Designing a minibinder against a subtilisin inhibitor domain

The target is a subtilisin inhibitor domain-containing protein from Pseudonocardiaceae.

Target sequence: MSMIAAGSLAACTLTALCAGGLALPAESSLSLSLRGTDGVTRSVHLTCEPDAGTHPRAQQACAALDAADGDFDRLPALQRQCTMIYSPVRAEARGHWQGEPVRFTTEYSNPCFAGARSGGVFGF

Starting binder sequence: MRELTKEEFDEVVYSSGDAEFFFQSADGRYEIEIIEKDGKKYLILLESDKPIDKKLGMYHKSNLKSLRVFEIPQ

The predicted pose of the binder on its target:
């Protein structure tokens, strides 16, 4: 009994998807944080597909993650000169990348390197 | 040249920039940079009480005597 395959499913896609709120859940959702030597933690939320959240450059960050296939150890570095002041920041990412769990932590030598070496993912 | 305030220069020093010039003195106590960000150029002057840490390749923040940033006019 597949009368639904043609008529009911088509009607559901035309009306039900419109009625239920048009936004689909993002494919990736990440909580990103940086903690400096002063103990202050800065946090942003990043989604990808769609690229959004509180990250100041969500589109750039999502592109970097795409290039690395979600592997934070393979994020492509930006070509950038950073001031050589040691001011270490601890970076954390938690959540999901395209359905796969993410739990990543590392340390960068200063906030400029956090942004540059992460392809912009930790540039906030 | 206008000198940036402390509130302004973290955006230049730590967020982004394409290097145009980089100089570090032979004794490792002075550094001069010129960077470009958003179509503007900036001069960064760093003086340290002690040489750059050879193991880290970086200055310790506690040894900085001064860090000054200037916007270079077009």
């Amino acid at each position: 009994m597949s009368m639904i395959a043609a008529g009911s499913l088509a009607a559901c896609t035309l009306t039900a998807l419109c009625a239920g709120g048009l936004a689909l859940p993002a494919e990736s959702s990440l909580s990103l944080s940086l903690r400096g030597t002063d103990g202050v933690t800065r946090s942003v939320h990043l989604t990808c597909e769609p690229d959004a959240g509180t990250h100041p450059r969500a589109q750039q960050a999502c592109a970097a993650l795409d290039a690395a296939d979600g592997d934070f150890d393979r994020l492509p570095a930006l070509q950038r000169q950073c001031t050589m002041i040691y001011s270490p920041v601890r970076a954390e990412a938690r959540g999901h990348w395209q359905g796969e769990p993410v739990r990543f932590t590392t340390e960068y030598s200063n906030p400029c390197f956090a942004g540059a070496r992460s392809g912009g993912v930790f540039g906030f | 040249m206008r000198e940036l305030t402390k509130e302004e220069f973290d955006e230049v020093v730590y967020s982004s920039g394409d290097a145009e010039f980089f100089f570090q003195s032979a004794d490792g106590r002075y550094e001069i940079e010129i960077i470009e960000k958003d179509g503007k150029k900036y001069l960064i002057l760093l003086e340290s009480d002690k040489p750059i840490d050879k193991k880290l390749g970086m200055y310790h923040k506690s040894n900085l005597k001064s860090l000054r940033v200037f916007e270079i006019p077009q």

Every structure and every statement about binding here comes from computation, and none has been measured.

Variant 1. Glu33Asp changes a residue in the binder's second strand that only grazes target Gln81 and Thr83. The substitution is predicted to boost binding greatly, and this variant becomes the current lead. Asp33 rests against target Thr83, binder Phe22 now packs on target Gln81 and Met84, and binder Glu31 hydrogen-bonds to the Met84 backbone. The shorter side chain probably lets the binder's sheet settle closer to this target loop.

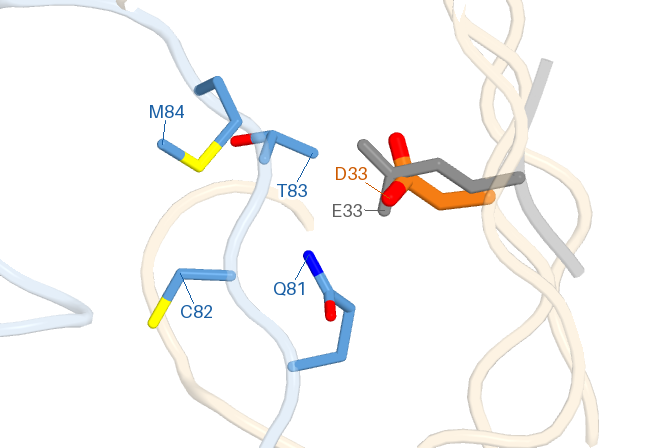
Glu33Asp beside target Gln81, Cys82, Thr83 and Met84, with the old side chain in gray, the new one in orange and target residues in blue. Dashes in these pictures mark polar contacts in a single prediction; the text counts only contacts that most of the models share.

Variant 2. Asp10Glu lengthens an acidic side chain in the binder's first helix that has no consistent contact with the target. Predicted binding is essentially unchanged, so the current lead stays. Glu10 finds no partner either, as one might expect of a conservative change outside the contact area.

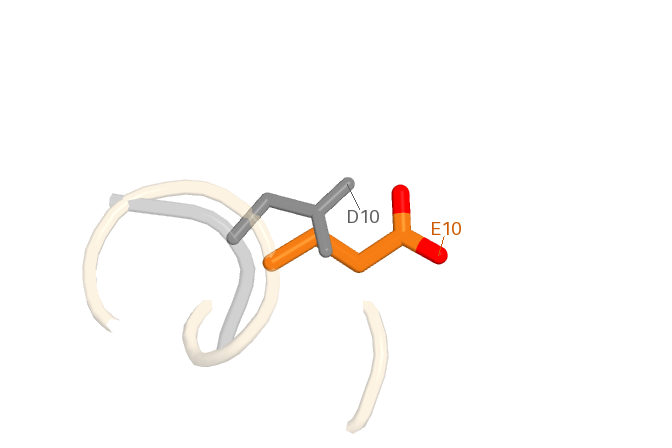
Asp10Glu, with no target residue near enough to be drawn.

Variant 3. Phe22Ala removes the ring in the binder's first strand that lies against target Gln81 and Met84. This is expected to hurt a great deal, and the variant is dropped. Ala22 hardly reaches Gln81, and binder Glu31 loses its hydrogen bond to the Met84 backbone. The ring likely both fills space and holds the neighboring contacts in position.

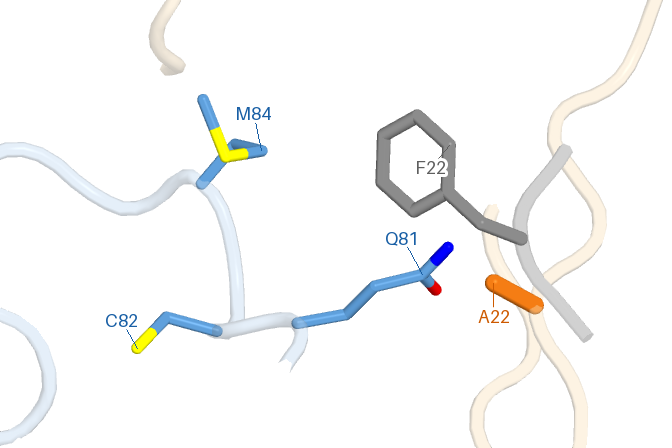
Phe22Ala with target Gln81, Cys82 and Met84.

Variant 4. Val13Phe enlarges a residue in the binder's first helix that packs against target Thr83 and forms a backbone hydrogen bond with it. The change is predicted to diminish binding sharply and is not kept. No reliable bound arrangement emerges, so there are no new contacts to interpret. A rigid aromatic ring may be too big for the space beside Thr83.

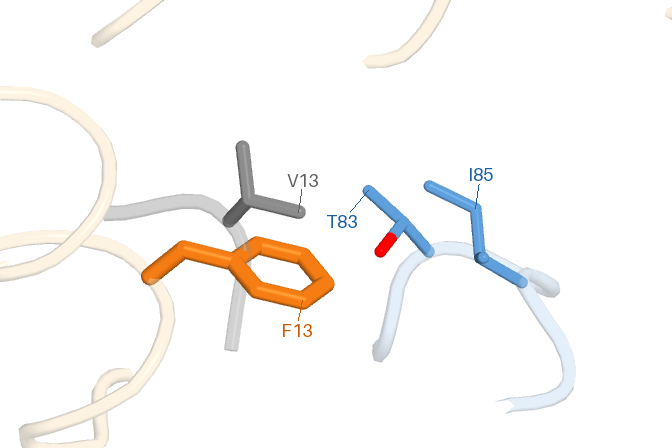
Val13Phe laid onto the earlier design's pose, with target Thr83 and Ile85.

Variant 5. Tyr14Leu replaces a binder helix residue that touches target Ile85, Ser87, Asn110 and Pro111 and shares a backbone hydrogen bond with Cys112. It is expected to hurt, and the current lead keeps its tyrosine. Leu14 preserves the backbone bond but packs only on Pro111. Leucine is shorter and has no polar tip, so it probably makes less use of the surrounding surface.

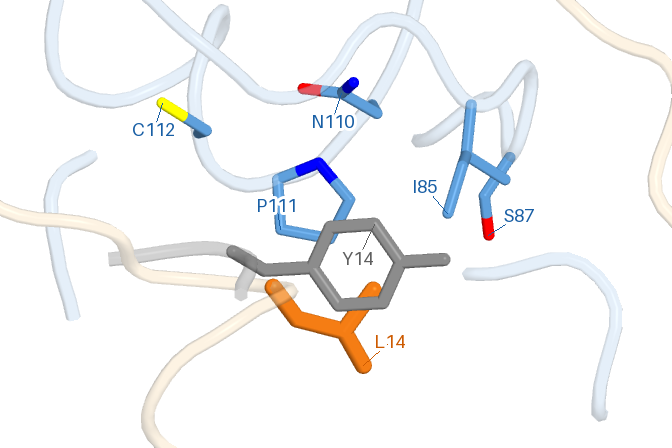
Tyr14Leu with target Ile85, Ser87, Asn110, Pro111 and Cys112.

Variant 6. Glu31Lys + Lys61Tyr alters a binder strand residue that packs on target Met84 and hydrogen-bonds to its backbone, and a binder loop residue that lies against target Ile85. The pair is predicted to diminish binding and is set aside. Lys31 makes no steady contact, while Tyr61 touches target Thr37, Tyr86, Ser87 and Pro88 and forms a backbone bond with Tyr86. Elsewhere, binder Asp18 loses its salt bridge to target Arg80, and binder Ala19 and Phe22 leave Gln81. Gains at one end of the interface seem not to repay losses at the other, though neither substitution can be blamed individually.

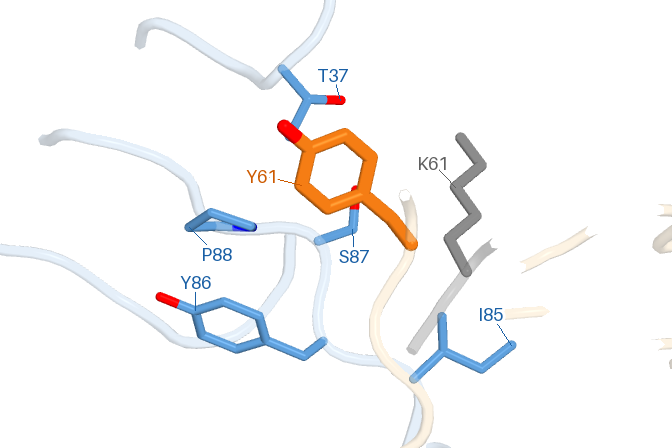
Lys61Tyr with target Thr37, Ile85, Tyr86, Ser87 and Pro88.

Variant 7. Glu31Lys + Leu67Asp pairs the same charge reversal beside target Met84 with a change in the binder's fourth strand, where leucine packs on target Ile85. Together they are expected to hurt severely, and neither is retained. The complex cannot be modelled with confidence. Lysine cannot accept a hydrogen bond as glutamate does, and aspartate is a poor neighbor for nonpolar Ile85, so either could contribute.

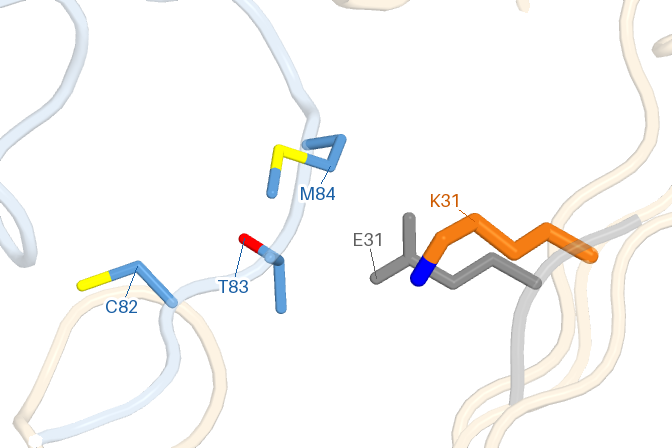
Glu31Lys with target Cys82, Thr83 and Met84.

Variant 8. Ser16Ala removes a hydroxyl from a binder loop residue that has a backbone hydrogen bond with target Arg80. The prediction shows no real change in binding, and the serine stays. Ala16 keeps that bond and also packs against Arg80. A bond that does not use the hydroxyl can survive its removal, which may explain the tolerance.

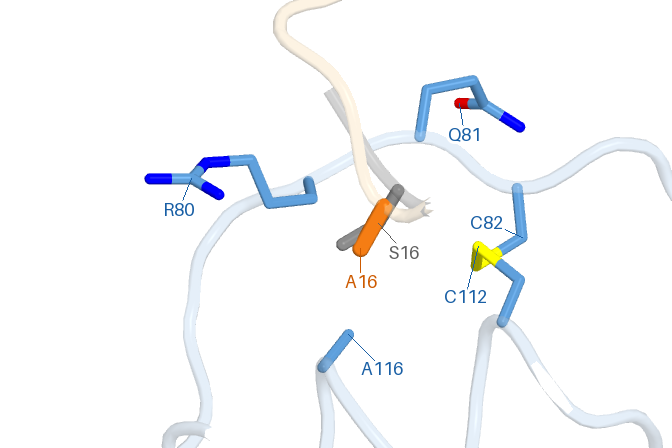
Ser16Ala with target Arg80, Gln81, Cys82, Cys112 and Ala116.

Variant 9. Gly57Ser adds a small side chain to a binder loop position that just brushes target Met84. It is predicted to diminish binding greatly and is discarded. Ser57 packs on target Met84 and Phe113 and makes hydrogen bonds with Met84 and Ser109, but the binder shifts. Binder Asp18 loses target Arg80, and binder Ala19 and Phe22 lose Gln81. Glycine probably allows a close fit or backbone shape that a side chain disturbs, however attractive the new local contacts look.

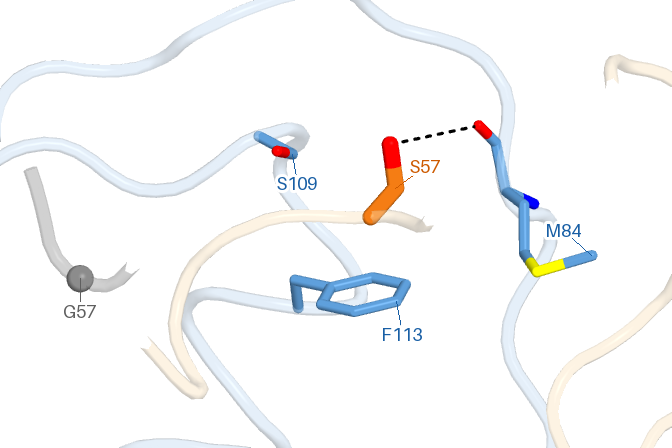
Gly57Ser with target Met84, Ser109 and Phe113, the old binder laid onto the new pose.

Variant 10. Leu64Phe puts an aromatic ring at a binder loop position that packs against target Ile85. This is expected neither to help nor to hurt, and the current lead stands. Phe64 makes the same contact, suggesting that either nonpolar side chain covers this side of Ile85 adequately.

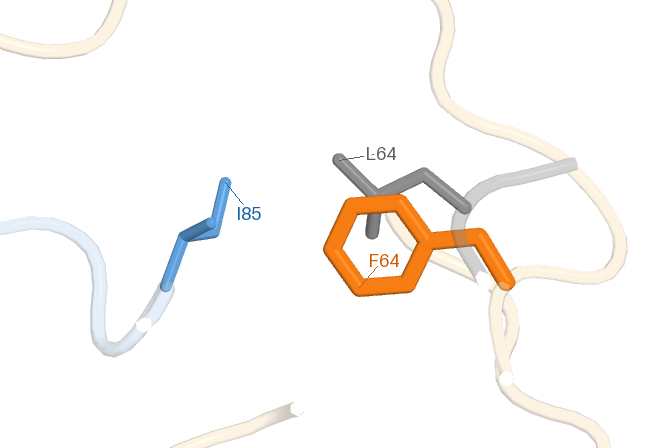
Leu64Phe next to target Ile85.

Variant 11. Ser16Met + Gly57Ile enlarges two binder loop residues, the first sharing a backbone bond with target Arg80 and the second lightly touching target Met84. The combination is predicted to diminish binding steeply and is not carried forward. The model gives no dependable placement of the binder. Crowding is plausible at either site, and this variant alone cannot separate them.

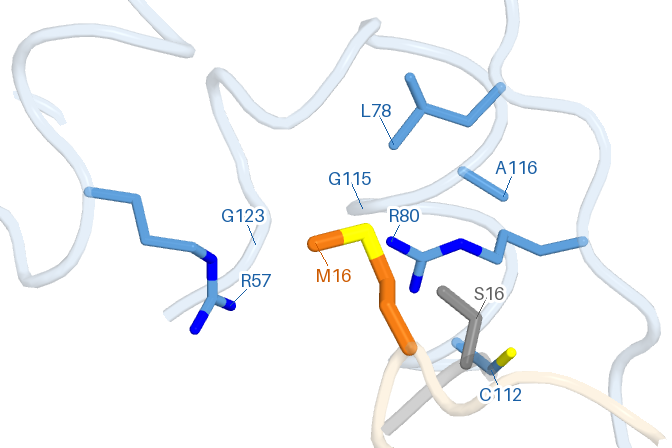
Ser16Met with target Arg57, Leu78, Arg80, Cys112, Gly115, Ala116 and Gly123.

Variant 12. Gly57Ile now appears alone, at the binder position that skims target Met84. It is expected to hurt badly, so the glycine remains. Again the bound arrangement is uncertain. This substitution is enough to account for the previous result, leaving the effect of Ser16Met unknown. Since both serine and isoleucine fare poorly, the position seems to need glycine's small size or flexibility.

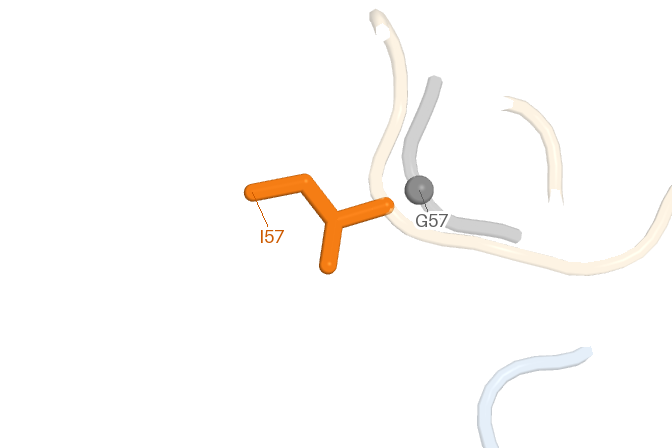
Gly57Ile, with no target residue within drawing range.

Variant 13. Gly17Leu + Met58Ile changes two binder loop residues: a glycine in slight contact with target Arg80 and Gln81, and a methionine that packs on target Met84, Ile85, Tyr86, Ser109 and Phe113. A large loss of binding is predicted, and the pair is dropped. No trustworthy complex results. Leucine may crowd a tight turn, or branched isoleucine may fit poorly where flexible methionine did, but the two effects cannot be told apart.

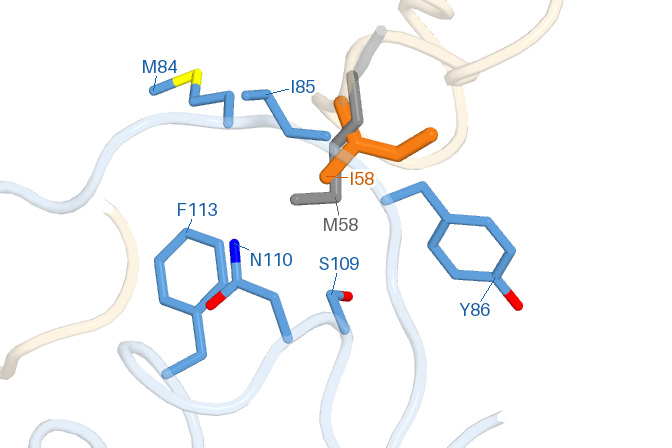
Met58Ile with target Met84, Ile85, Tyr86, Ser109, Asn110 and Phe113.

Variant 14. Asp18Glu extends the residue in the binder's first strand that forms a salt bridge with target Arg80. Binding is predicted to stay about the same, and the aspartate is kept. Glu18 makes only glancing contact with Arg80, which suggests that this salt bridge contributes little on its own.

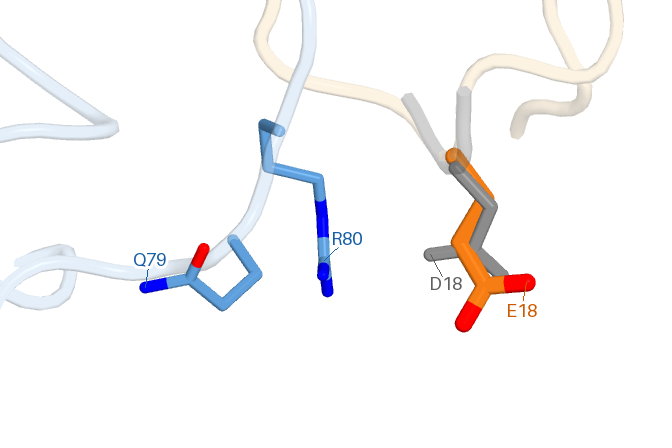
Asp18Glu with target Gln79 and Arg80.

Variant 15. Phe9Ala + Val13Ile changes the binder's first helix, where Phe9 has no regular target contact and Val13 has both packing and a backbone bond with target Thr83. The pair is predicted to boost binding, and both substitutions enter the current lead. Ala9 remains out of contact, Ile13 packs on Thr83 without the backbone bond, and binder Asp33 gains a hydrogen bond to Thr83. Isoleucine may fill a space too small for phenylalanine, although an indirect effect of Ala9 cannot be excluded.

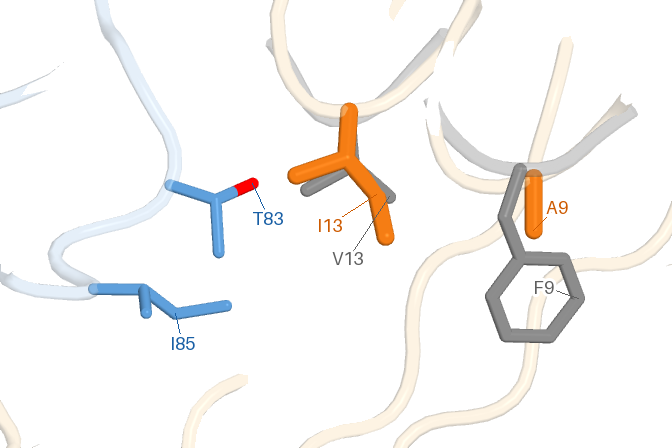
Val13Ile and Phe9Ala, with target Thr83 and Ile85.

Variant 16. Leu46Ile + Lys61Arg makes conservative changes in the binder's third strand and a binder loop, both at residues that pack on target Ile85. They are expected to hurt considerably, and the current lead is unchanged. Both new residues still touch Ile85, but binder Phe22 loses target Gln81 and Met84, and binder Glu31 loses Thr83. Altered packing around Ile85 may pull the sheet away from the target, though which substitution matters is unresolved.

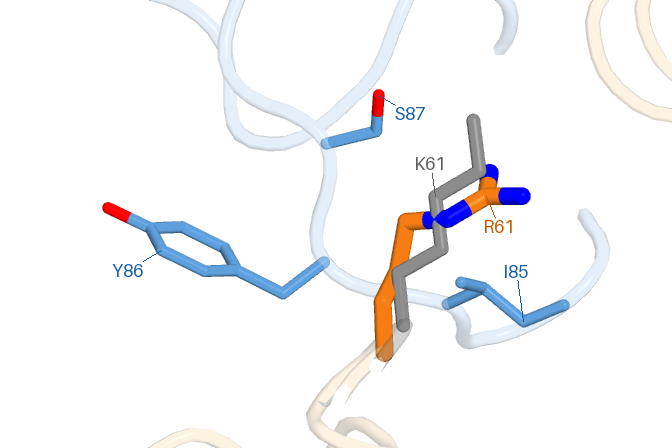
Lys61Arg with target Ile85, Tyr86 and Ser87.

Variant 17. Phe22Tyr adds a hydroxyl to the binder ring that sits against target Gln81 and Met84. This is predicted to diminish binding, so phenylalanine is retained. Tyr22 still touches Gln81, but neither it nor binder Glu31 packs on Met84. Taken with the alanine result, this suggests that the site prefers a large side chain with a nonpolar tip.

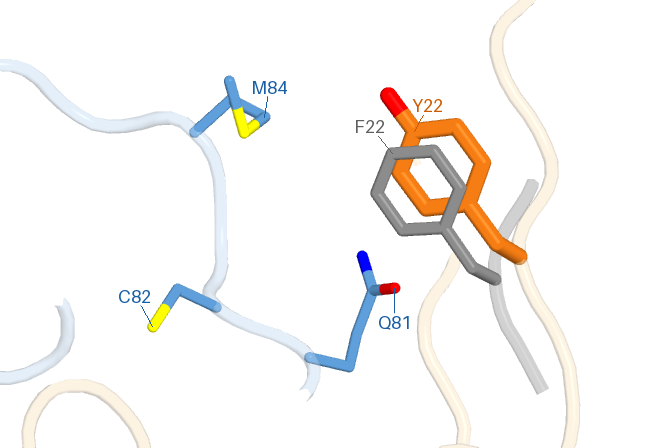
Phe22Tyr with target Gln81, Cys82 and Met84.

Variant 18. Tyr14Arg replaces the binder tyrosine that, in the current lead, packs on target Ser87, Asn110 and Pro111 and has a backbone bond with Cys112. It is expected to help, and the variant becomes the current lead. Arg14 keeps the Pro111 and Cys112 contacts, hydrogen-bonds to the backbone of target Phe124, and lies against target Arg42 despite their like charges. Binder Ser16, Gly17 and Lys61 gain hydrogen bonds to target Arg80, Gln81 and Tyr86, respectively, while binder Glu31 and Asp33 each lose a contact with Thr83. Arginine's reach and polar end, both lacking in leucine, probably outweigh the repulsion.

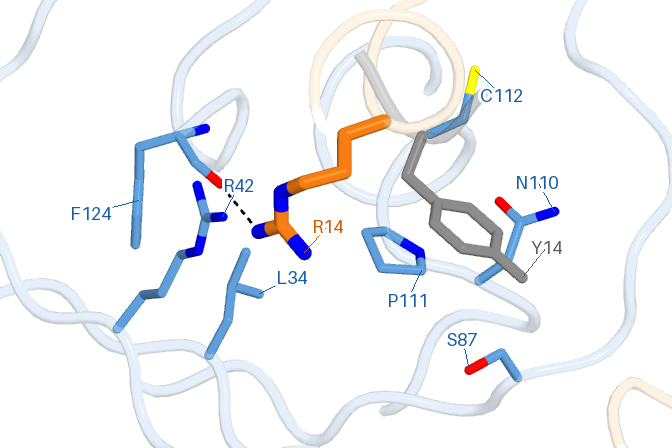
Tyr14Arg with target Leu34, Arg42, Ser87, Asn110, Pro111, Cys112 and Phe124.

The best design overall carries Phe9Ala + Val13Ile + Tyr14Arg + Glu33Asp. It is predicted to bind far better than the starting binder, and its interface is modelled with confidence.

Final binder sequence: MRELTKEEADEVIRSSGDAEFFFQSADGRYEIDIIEKDGKKYLILLESDKPIDKKLGMYHKSNLKSLRVFEIPQ

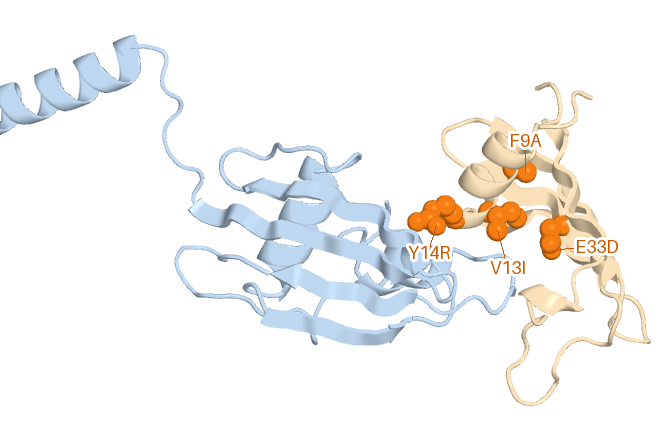
The whole final complex, with the target in pale blue, the binder in pale orange and the side chains that differ from the start as orange spheres.

The predictions favor a binder that follows the target loop from Arg80 to Tyr86, securing it with backbone hydrogen bonds from binder residues 16, 17, 19, 59 and 61. Target Ile85 is surrounded by binder Leu46, Met58, Lys61, Leu64 and Leu67, with Met58 also reaching target Met84, Tyr86 and Phe113. This largely nonpolar cluster appears worth preserving, and only position 64 is shown to tolerate a swap. Acidic binder residues 11, 18 and 38 pair with target Arg42, Arg80 and Arg57, although the bridge to Arg80 looks dispensable.

On the binder, the predictions also favor a medium-sized branched side chain at 13 against target Thr83, a long one with a polar tip at 14 beside target Pro111, phenylalanine at 22, the shorter acid at 33 and glycine at 57. They argue against phenylalanine at 13, leucine at 14, alanine or tyrosine at 22 and added bulk at 57. More tentatively, since these were changed only in pairs, they favor leaving binder Gly17, Glu31, Leu46, Met58, Lys61 and Leu67 alone, and avoiding local gains that draw the binder away from target Gln81.